# A Stranded Minibinder Against Formaldehyde-Activating Enzyme

## The starting interface

The starting design was an 82-residue minibinder that laid five strands against helices and loops of formaldehyde-activating enzyme from Pseudomonadota.

Target: MHIGESFVGSGPNAAHINVLIGPRNGPVGLSLANSLAAPRLGYIPFMTCLQPNVPVKPATLFVAKADLRGETHETMTWGPAQAGVAKGVQECLLDGTLPPEAENDWAVVAAVWVSWGADNARQVFANNLQATREAIQRAMANLPTLQQVTQACAQPSNPFFDSAA

Starting binder: GKTTRYKYERKYYKDGKISYIYAAEIDIYDDGDSLLIIMTQSYYKKNGDYYNSKNIVYFKKDPDSDLLELIDYESYNYYKKR

Predicted complex (target, then binder):
């Protein structure tokens, strides 16, 4: 099972993507079933589509990490965030980041955060596309390396806190 | 047997009137050897826009472990703009 993460952008249109990737008959299949069987209020999963009735390959479960909050947030989640994730997964299959057998023999669980303040659909789409591609690339390359983690340990930081500041 | 694991409805109001309704449900059918999970969600806007999705996900249980194999899934989406 491969695991990856990416955070792209800043402010309300930023994207944060976690992915679990692997064979349908391995731990990812169980993770997909558990995500469907243990929903939280306002956190409903769905199968990710490129277009209505055109699901992405490999099979990708979209799991919202934020409580769905109002029409705008729901529209941003199902619209541009889903489209970005779908395109990112599909591009990774087509460009060889995912192996050819992933098309039909693997699955992806994508945990997707969309800010309640999201207000720019084009930016949400672009950030989720980039974050999905990066998360999958990192998952398949087993990133970060121990060397990268050791280096980052000196000064942890994120959008909400910078230990160097 | 059948279990409804998630049932959720939210109504949004504007000027004291319903402007948007969201509904979602997850049902699990466990027959001992397989799991079938059905996820439905829909929303209705006051302008007549309608969206409905239904996802049906099929798992086979591994008799020798706690693992589940994703066998297949069906994804249905219906969208109407007014």
């Amino acid at each position: 099972m491969h695991i990856g993460e990416s955070f792209v952008g800043s402010g309300p249109n930023a994207a944060h993507i976690n992915v679990l990737i692997g064979p349908r008959n391995g731990p990812v299949g169980l993770s997909l079933a558990n995500s469907l069987a243990a929903p939280r209020l306002g956190y409903i999963p769905f199968m990710t589509c490129l277009q209505p009735n055109v699901p992405v390959k490999p099979a990708t479960l979209f799991v919202a990490k934020a409580d769905l909050r109002g029409e705008t947030h729901e529209t941003m989640t199902w619209g541009p965030a889903q489209a970005g994730v779908a395109k990112g997964v599909q591009e990774c299959l087509l460009d060889g980041t995912l192996p050819p057998e992933a098309e039909n023999d693997w699955a992806v669980v994508a945990a997707v955060w969309v800010s309640w303040g999201a207000d720019n659909a084009r930016q949400v789409f672009a950030n989720n596309l980039q974050a999905t591609r990066e998360a999958i690339q990192r998952a398949m390359a087993n990133l970060p390396t121990l060397q990268q983690v050791t280096q980052a340990c000196a000064q942890p930081s994120n959008p909400f806190f910078d230990s160097a500041a | 047997g059948k279990t409804t694991r998630y049932k959720y409805e939210r109504k949004y109001y504007k000027d004291g009137k319903i402007s948007y309704i969201y509904a979602a449900e997850i049902d699990i059918y466990d027959d001992g050897d397989s799991l079938l999970i059905i996820m439905t969600q829909s929303y209705y806007k006051k302008n007549g826009d309608y969206y409905n999705s239904k996802n049906i996900v099929y798992f086979k249980k591994d008799p020798d472990s706690d693992l589940l194999e994703l066998i297949d899934y069906e994804s249905y989406n219906y969208y109407k703009k007014r």

Binder strands 1 and 2 covered the target's Pro39–Ile44 loop and reached Glu71, Glu74 and Trp78. Strands 3 and 4 met target Leu36, while strand 5 ran past target Arg24, Leu30 and Pro55. All structures and binding effects here were computed, and none was measured. Each mutant was built from and compared with the best design so far, the incumbent.

## Strand 3 beside target Trp78

The edit p.Tyr43Phe was predicted to be tolerated, with no clear gain. Either ring lay against target Trp78, suggesting that the hydroxyl contributed little. Nearby contacts shifted, but the starting design remained the incumbent.

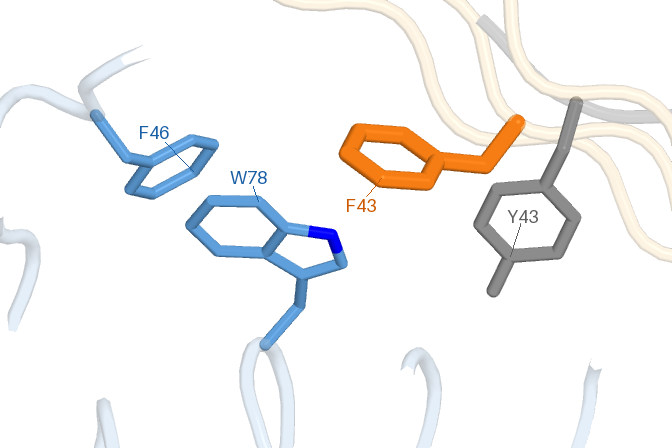
Binder p.Tyr43Phe near target Phe46 and Trp78, with the old side chain gray, the new one orange and target residues blue. Here and below, any dashes link polar atoms that lie close in one sampled model; the discussion ignores those that don't recur across predictions.

## Contacts across the sheet

Together, p.Leu68His and p.Leu70Trp were computed to be highly unfavorable. Binder Leu68 had touched target Leu30, and binder Leu70 had rested on target Arg24, sharing a backbone hydrogen bond. The mutant could not be placed reliably; added polarity or bulk may have been responsible.

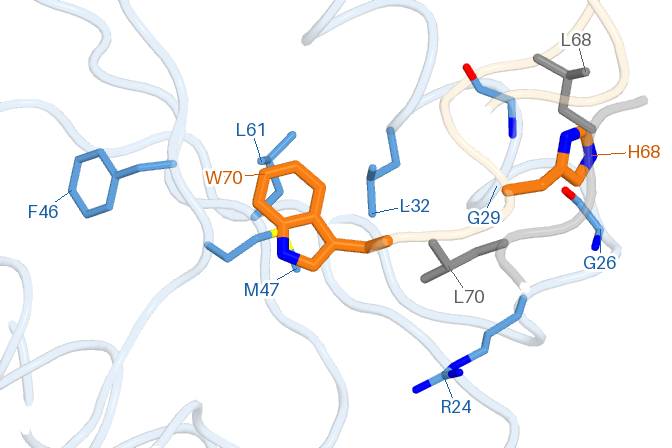
Binder p.Leu68His and p.Leu70Trp overlaid on the incumbent's pose, near target Arg24, Leu30 and Met47.

For p.Tyr20His with p.Phe59Trp, the predicted effect was strongly negative. Binder Tyr20 had hydrogen-bonded to target Glu74, while binder Phe59 had nestled against target Leu32, Ala33 and Leu36. No dependable arrangement emerged. Histidine might have fallen short of the glutamate, or tryptophan might have crowded the helix.

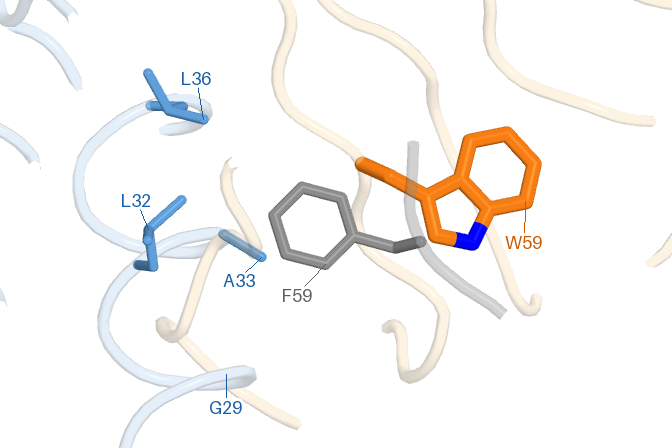
Binder p.Phe59Trp overlaid on the incumbent's pose, near target Leu32, Ala33 and Leu36.

The pair p.Arg5Lys and p.Leu68His was predicted to be severely damaging. Binder Arg5 had hydrogen-bonded to the backbone of target Ala37. Lysine kept the charge with less reach, and histidine again put a polar ring beside target Leu30. The placement became uncertain, and neither edit could be singled out.

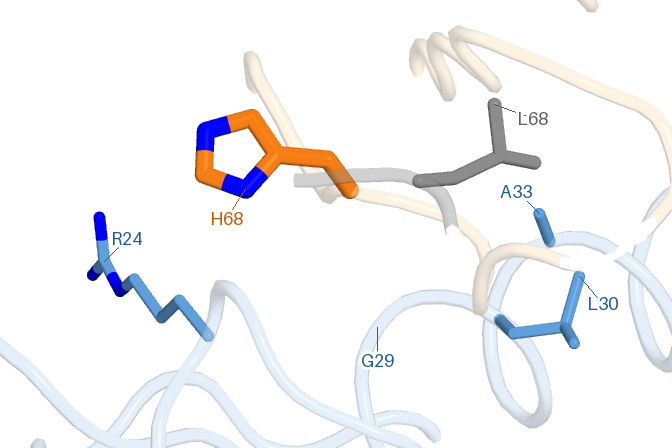
Binder p.Leu68His overlaid on the incumbent's pose, near target Gly29, Leu30 and Ala33.

Combining p.Tyr22Leu and p.Asn55Lys had a large negative predicted effect. Binder Tyr22 had leaned on target Trp78, and binder Asn55 on target Met47. Losing a ring or placing a charge beside methionine could have hurt, but the modelled complex was too uncertain to tell.

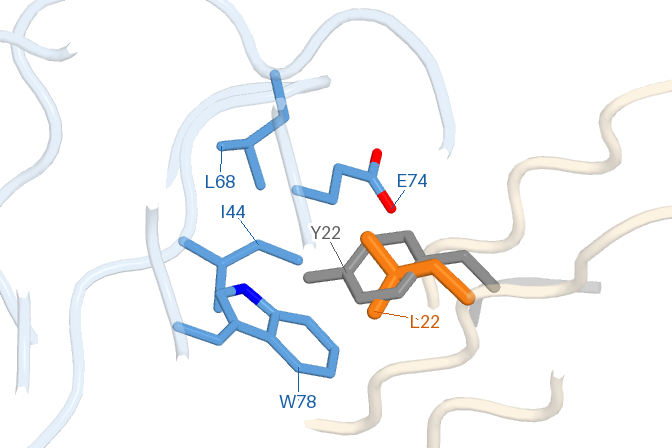
Binder p.Tyr22Leu near target Ile44, Glu74 and Trp78.

The mutant carrying p.Tyr8Phe and p.Ile26Asn was computed to be unfavorable. Binder Tyr8 had contacted target Leu41, and binder Ile26 had covered target Pro39 and Ile44. No trustworthy fit was found. An amide on that nonpolar patch was a plausible cause, though it was not tested alone.

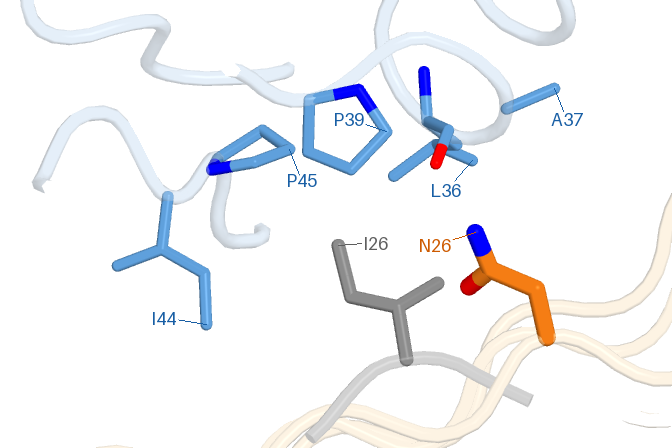
Binder p.Ile26Asn overlaid on the incumbent's pose, near target Pro39, Ile44 and Pro45.

With p.Thr40Pro and p.Leu67Lys, the predicted effect was sharply negative. Binder Thr40 had only grazed target Ile44, and binder Leu67 had brushed target Asn25, Gly26 and Pro27. Such light contacts did not explain why the mutant lacked a convincing placement. Proline, having no backbone NH, may have disrupted strand 3.

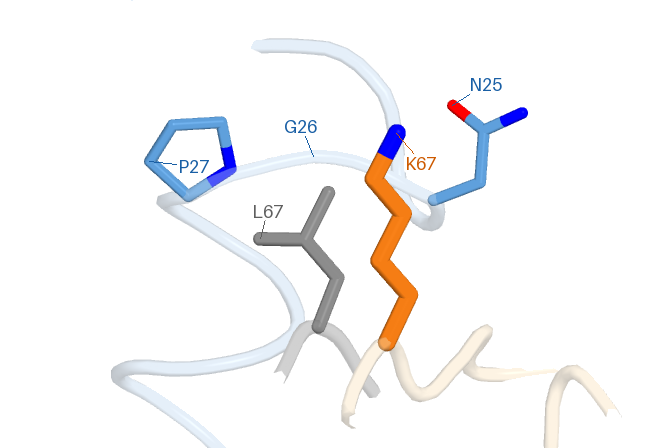
Binder p.Leu67Lys near target Asn25, Gly26 and Pro27.

## Strand 5 and target Leu30

Introducing p.Leu68Asn with p.Leu70Lys was predicted to be very damaging. An amide and a charge replaced the leucines that had met target Leu30 and Arg24, and the binder's position became unclear. Polar groups were probably costly against this largely nonpolar surface.

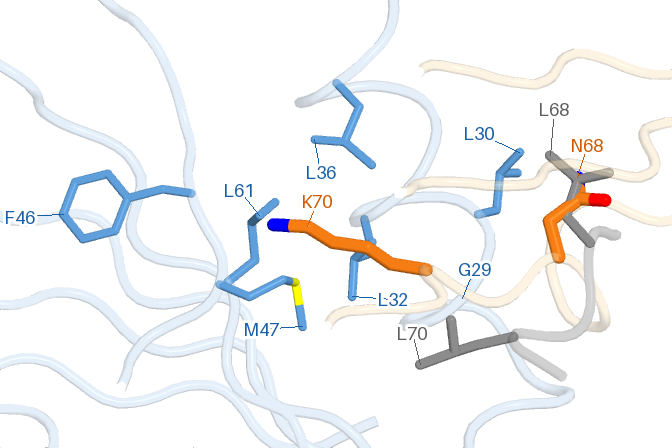
Binder p.Leu68Asn and p.Leu70Lys overlaid on the incumbent's pose, near target Leu30, Leu32 and Met47.

On its own, p.Leu68Val was computed to be favorable, and this mutant became the incumbent. Valine touched target Leu30 just as leucine had, so the contacts did not explain the gain. Its compact, β-branched side chain may have suited the strand better while staying hydrophobic.

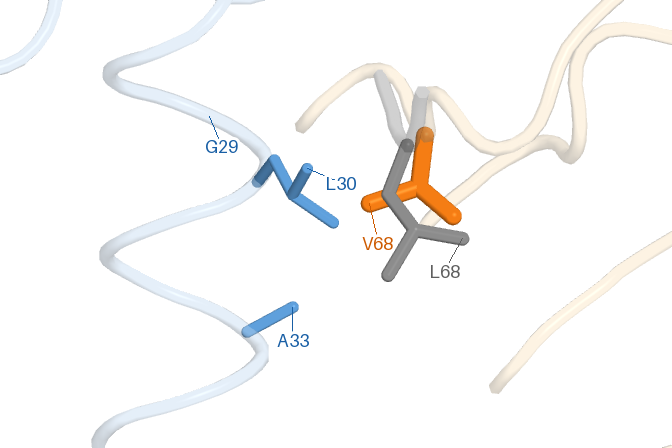
Binder p.Leu68Val near target Gly29, Leu30 and Ala33.

The single edit p.Val68Asn had a strongly negative predicted effect. Where binder Val68 had met target Leu30, asparagine left no reliable model of the complex. Since the two side chains are similar in size, the result suggested that this position needed nonpolar character.

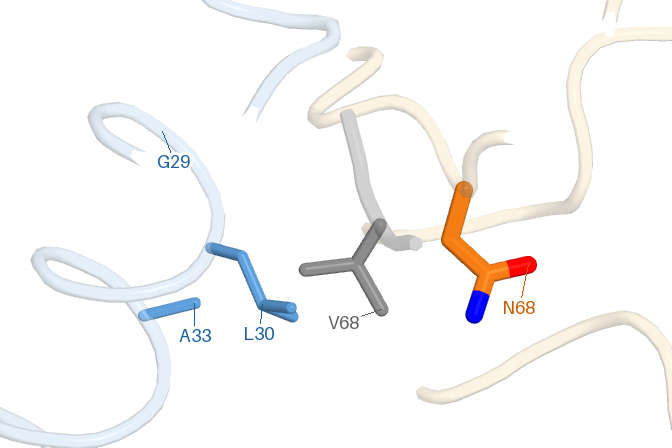
Binder p.Val68Asn near target Gly29, Leu30 and Ala33.

## Strand 1 and contacts around strand 5

The combination of p.Tyr8Phe and p.Leu67Tyr was predicted to be highly advantageous, and both edits joined Val68 in the incumbent. Binder Tyr8 had touched target Leu41 and Gly42; phenylalanine engaged target Pro39, Arg40, Leu41 and Ile44. Binder Leu67 had by then been contacting target Leu30, and tyrosine extended that coverage to target Gly26 and Pro27. Both rings plausibly buried more surface, but their contributions were not separated.

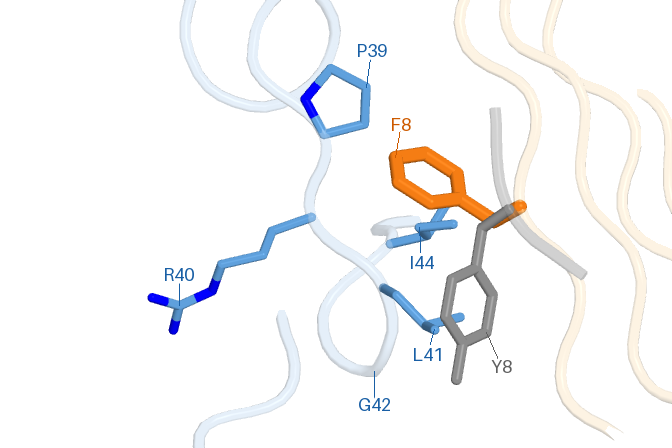
Binder p.Tyr8Phe near target Pro39, Arg40, Leu41 and Ile44.

Pairing p.Tyr6Ile with p.Glu69Ser was computed to be unfavorable. Binder position 6 still touched target Pro39. Serine kept glutamate's contact with target Asn25 but no longer reached target Arg24, and binder Ile26 and Met39 lost contacts with target Ile44 and Phe46, respectively. Thinner coverage may have accounted for the decline.

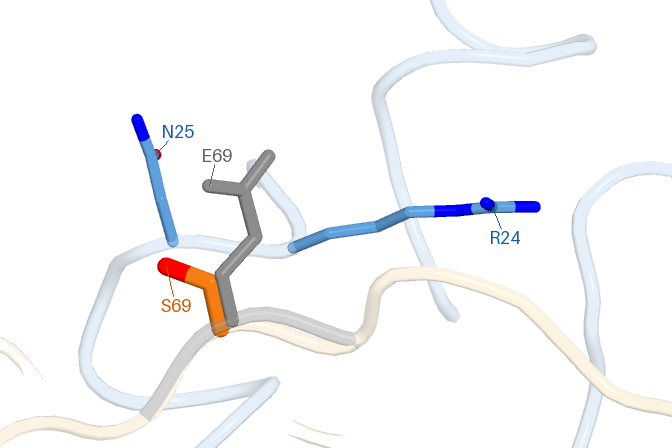
Binder p.Glu69Ser near target Arg24 and Asn25.

For p.Tyr6Met with p.Tyr12Asp, the predicted effect was about neutral, and the incumbent stayed. Methionine preserved the contact with target Pro39. Aspartate gave up tyrosine's hydrogen bonds to target Glu74 and the Gly70 backbone, merely skimming the surface. Binder Arg10 switched its salt bridge from target Asp67 to Glu74, perhaps compensating.

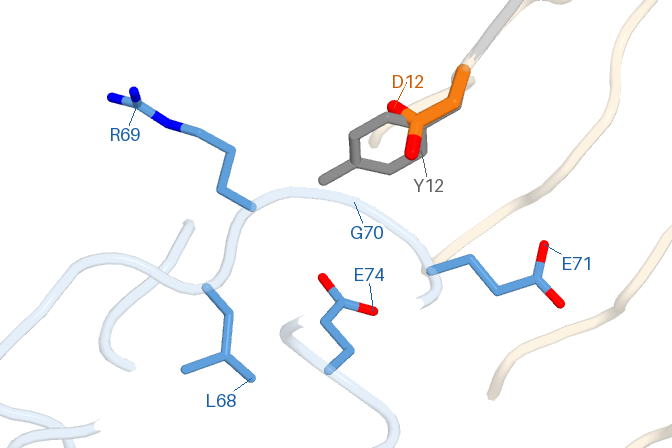
Binder p.Tyr12Asp near target Arg69, Gly70, Glu71 and Glu74.

The edits p.Phe8Gln and p.Tyr73Val were together predicted to be severely damaging. Glutamine touched target Gly42 and Ile44 but lost phenylalanine's contacts with target Pro39, Arg40 and Leu41. Valine retained target Met47, surrendering tyrosine's contacts with target Pro55 and Ala59 and its hydrogen bond to the Val56 backbone. Either loss could have mattered.

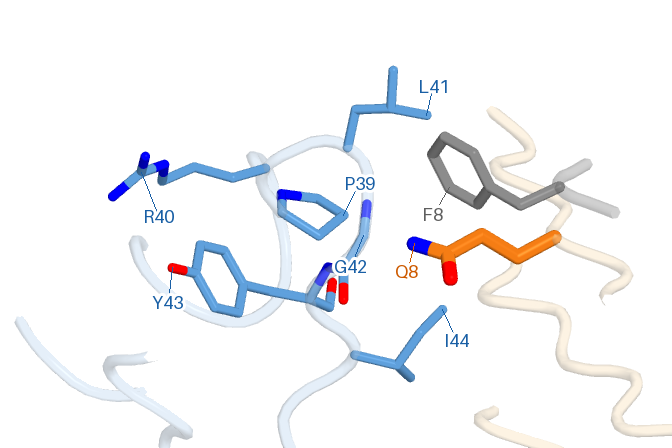
Binder p.Phe8Gln near target Pro39, Leu41, Gly42 and Ile44.

## Target Trp78 and the Pro39–Ile44 loop

A positive predicted effect accompanied p.Tyr43Gln with p.Tyr51Phe, and both were carried forward. Glutamine largely withdrew from target Trp78, while binder position 51 kept a ring against it. Binder Gln41 and Ser53 now reached that tryptophan, and binder Tyr22 traded it for target Glu74. This repacking may have helped, though neither edit could be credited individually.

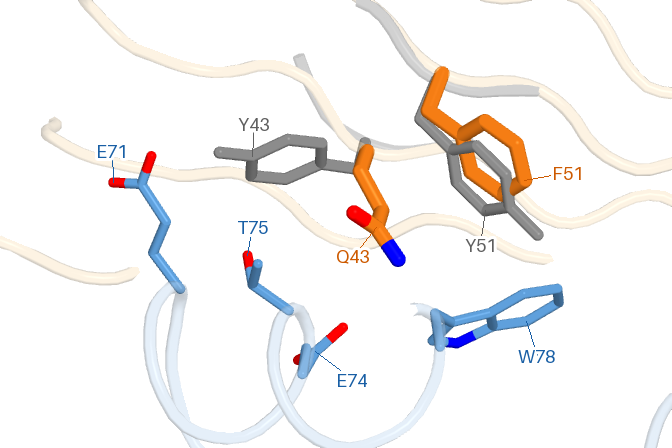
Binder p.Tyr43Gln and p.Tyr51Phe near target Glu71, Glu74 and Trp78.

Made alone, p.Phe8Ser was computed to be very unfavorable and was not kept. Serine held no lasting contact where phenylalanine had spanned target Pro39 to Ile44. Binder Arg10 also lost its interactions with target Leu41, Asp67 and Leu68, and new polar contacts did not make up the deficit. The ring therefore appeared to anchor this region.

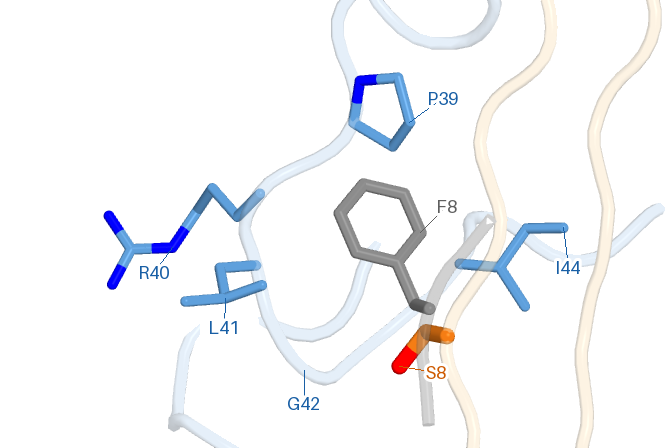
Binder p.Phe8Ser near target Pro39, Arg40, Leu41 and Ile44.

## The whole interface

The best design carried p.Tyr8Phe, p.Tyr43Gln, p.Tyr51Phe, p.Leu67Tyr and p.Leu68Val. It was predicted to bind far better than the start, with a confidently modelled interface.

Final binder: GKTTRYKFERKYYKDGKISYIYAAEIDIYDDGDSLLIIMTQSQYKKNGDYFNSKNIVYFKKDPDSDYVELIDYESYNYYKKR

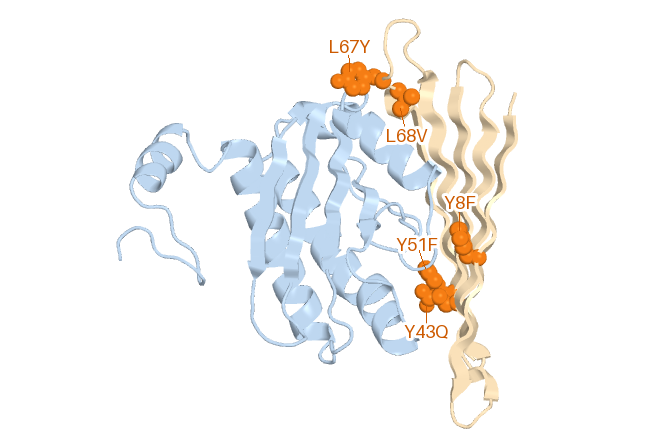
The final complex, with the target pale blue, the binder pale orange and side chains that differ from the start as orange spheres.

The predictions favored phenylalanine at binder position 8, against the target's Pro39–Ile44 loop, and compact, nonpolar valine at position 68, beside target Leu30. Single edits supported both. From paired edits, they also favored Tyr67 over target Pro27 and Leu30, and Phe51 with Gln43 near target Trp78.

Binder Ile26, Phe59 and Leu70 supplied further hydrophobic contact, while Tyr20 and Tyr73 combined rings with hydrogen bonds. These seemed worth preserving, as did Tyr22, Asn55 and Glu69, although each was changed only in combination. Binder positions 6 and 12 appeared more permissive.

The predictions argued most clearly against small polar side chains at binder positions 8 and 68. More tentatively, they discouraged polar residues at 26 and 70, tryptophan at 59 or 70, and proline within strand 3.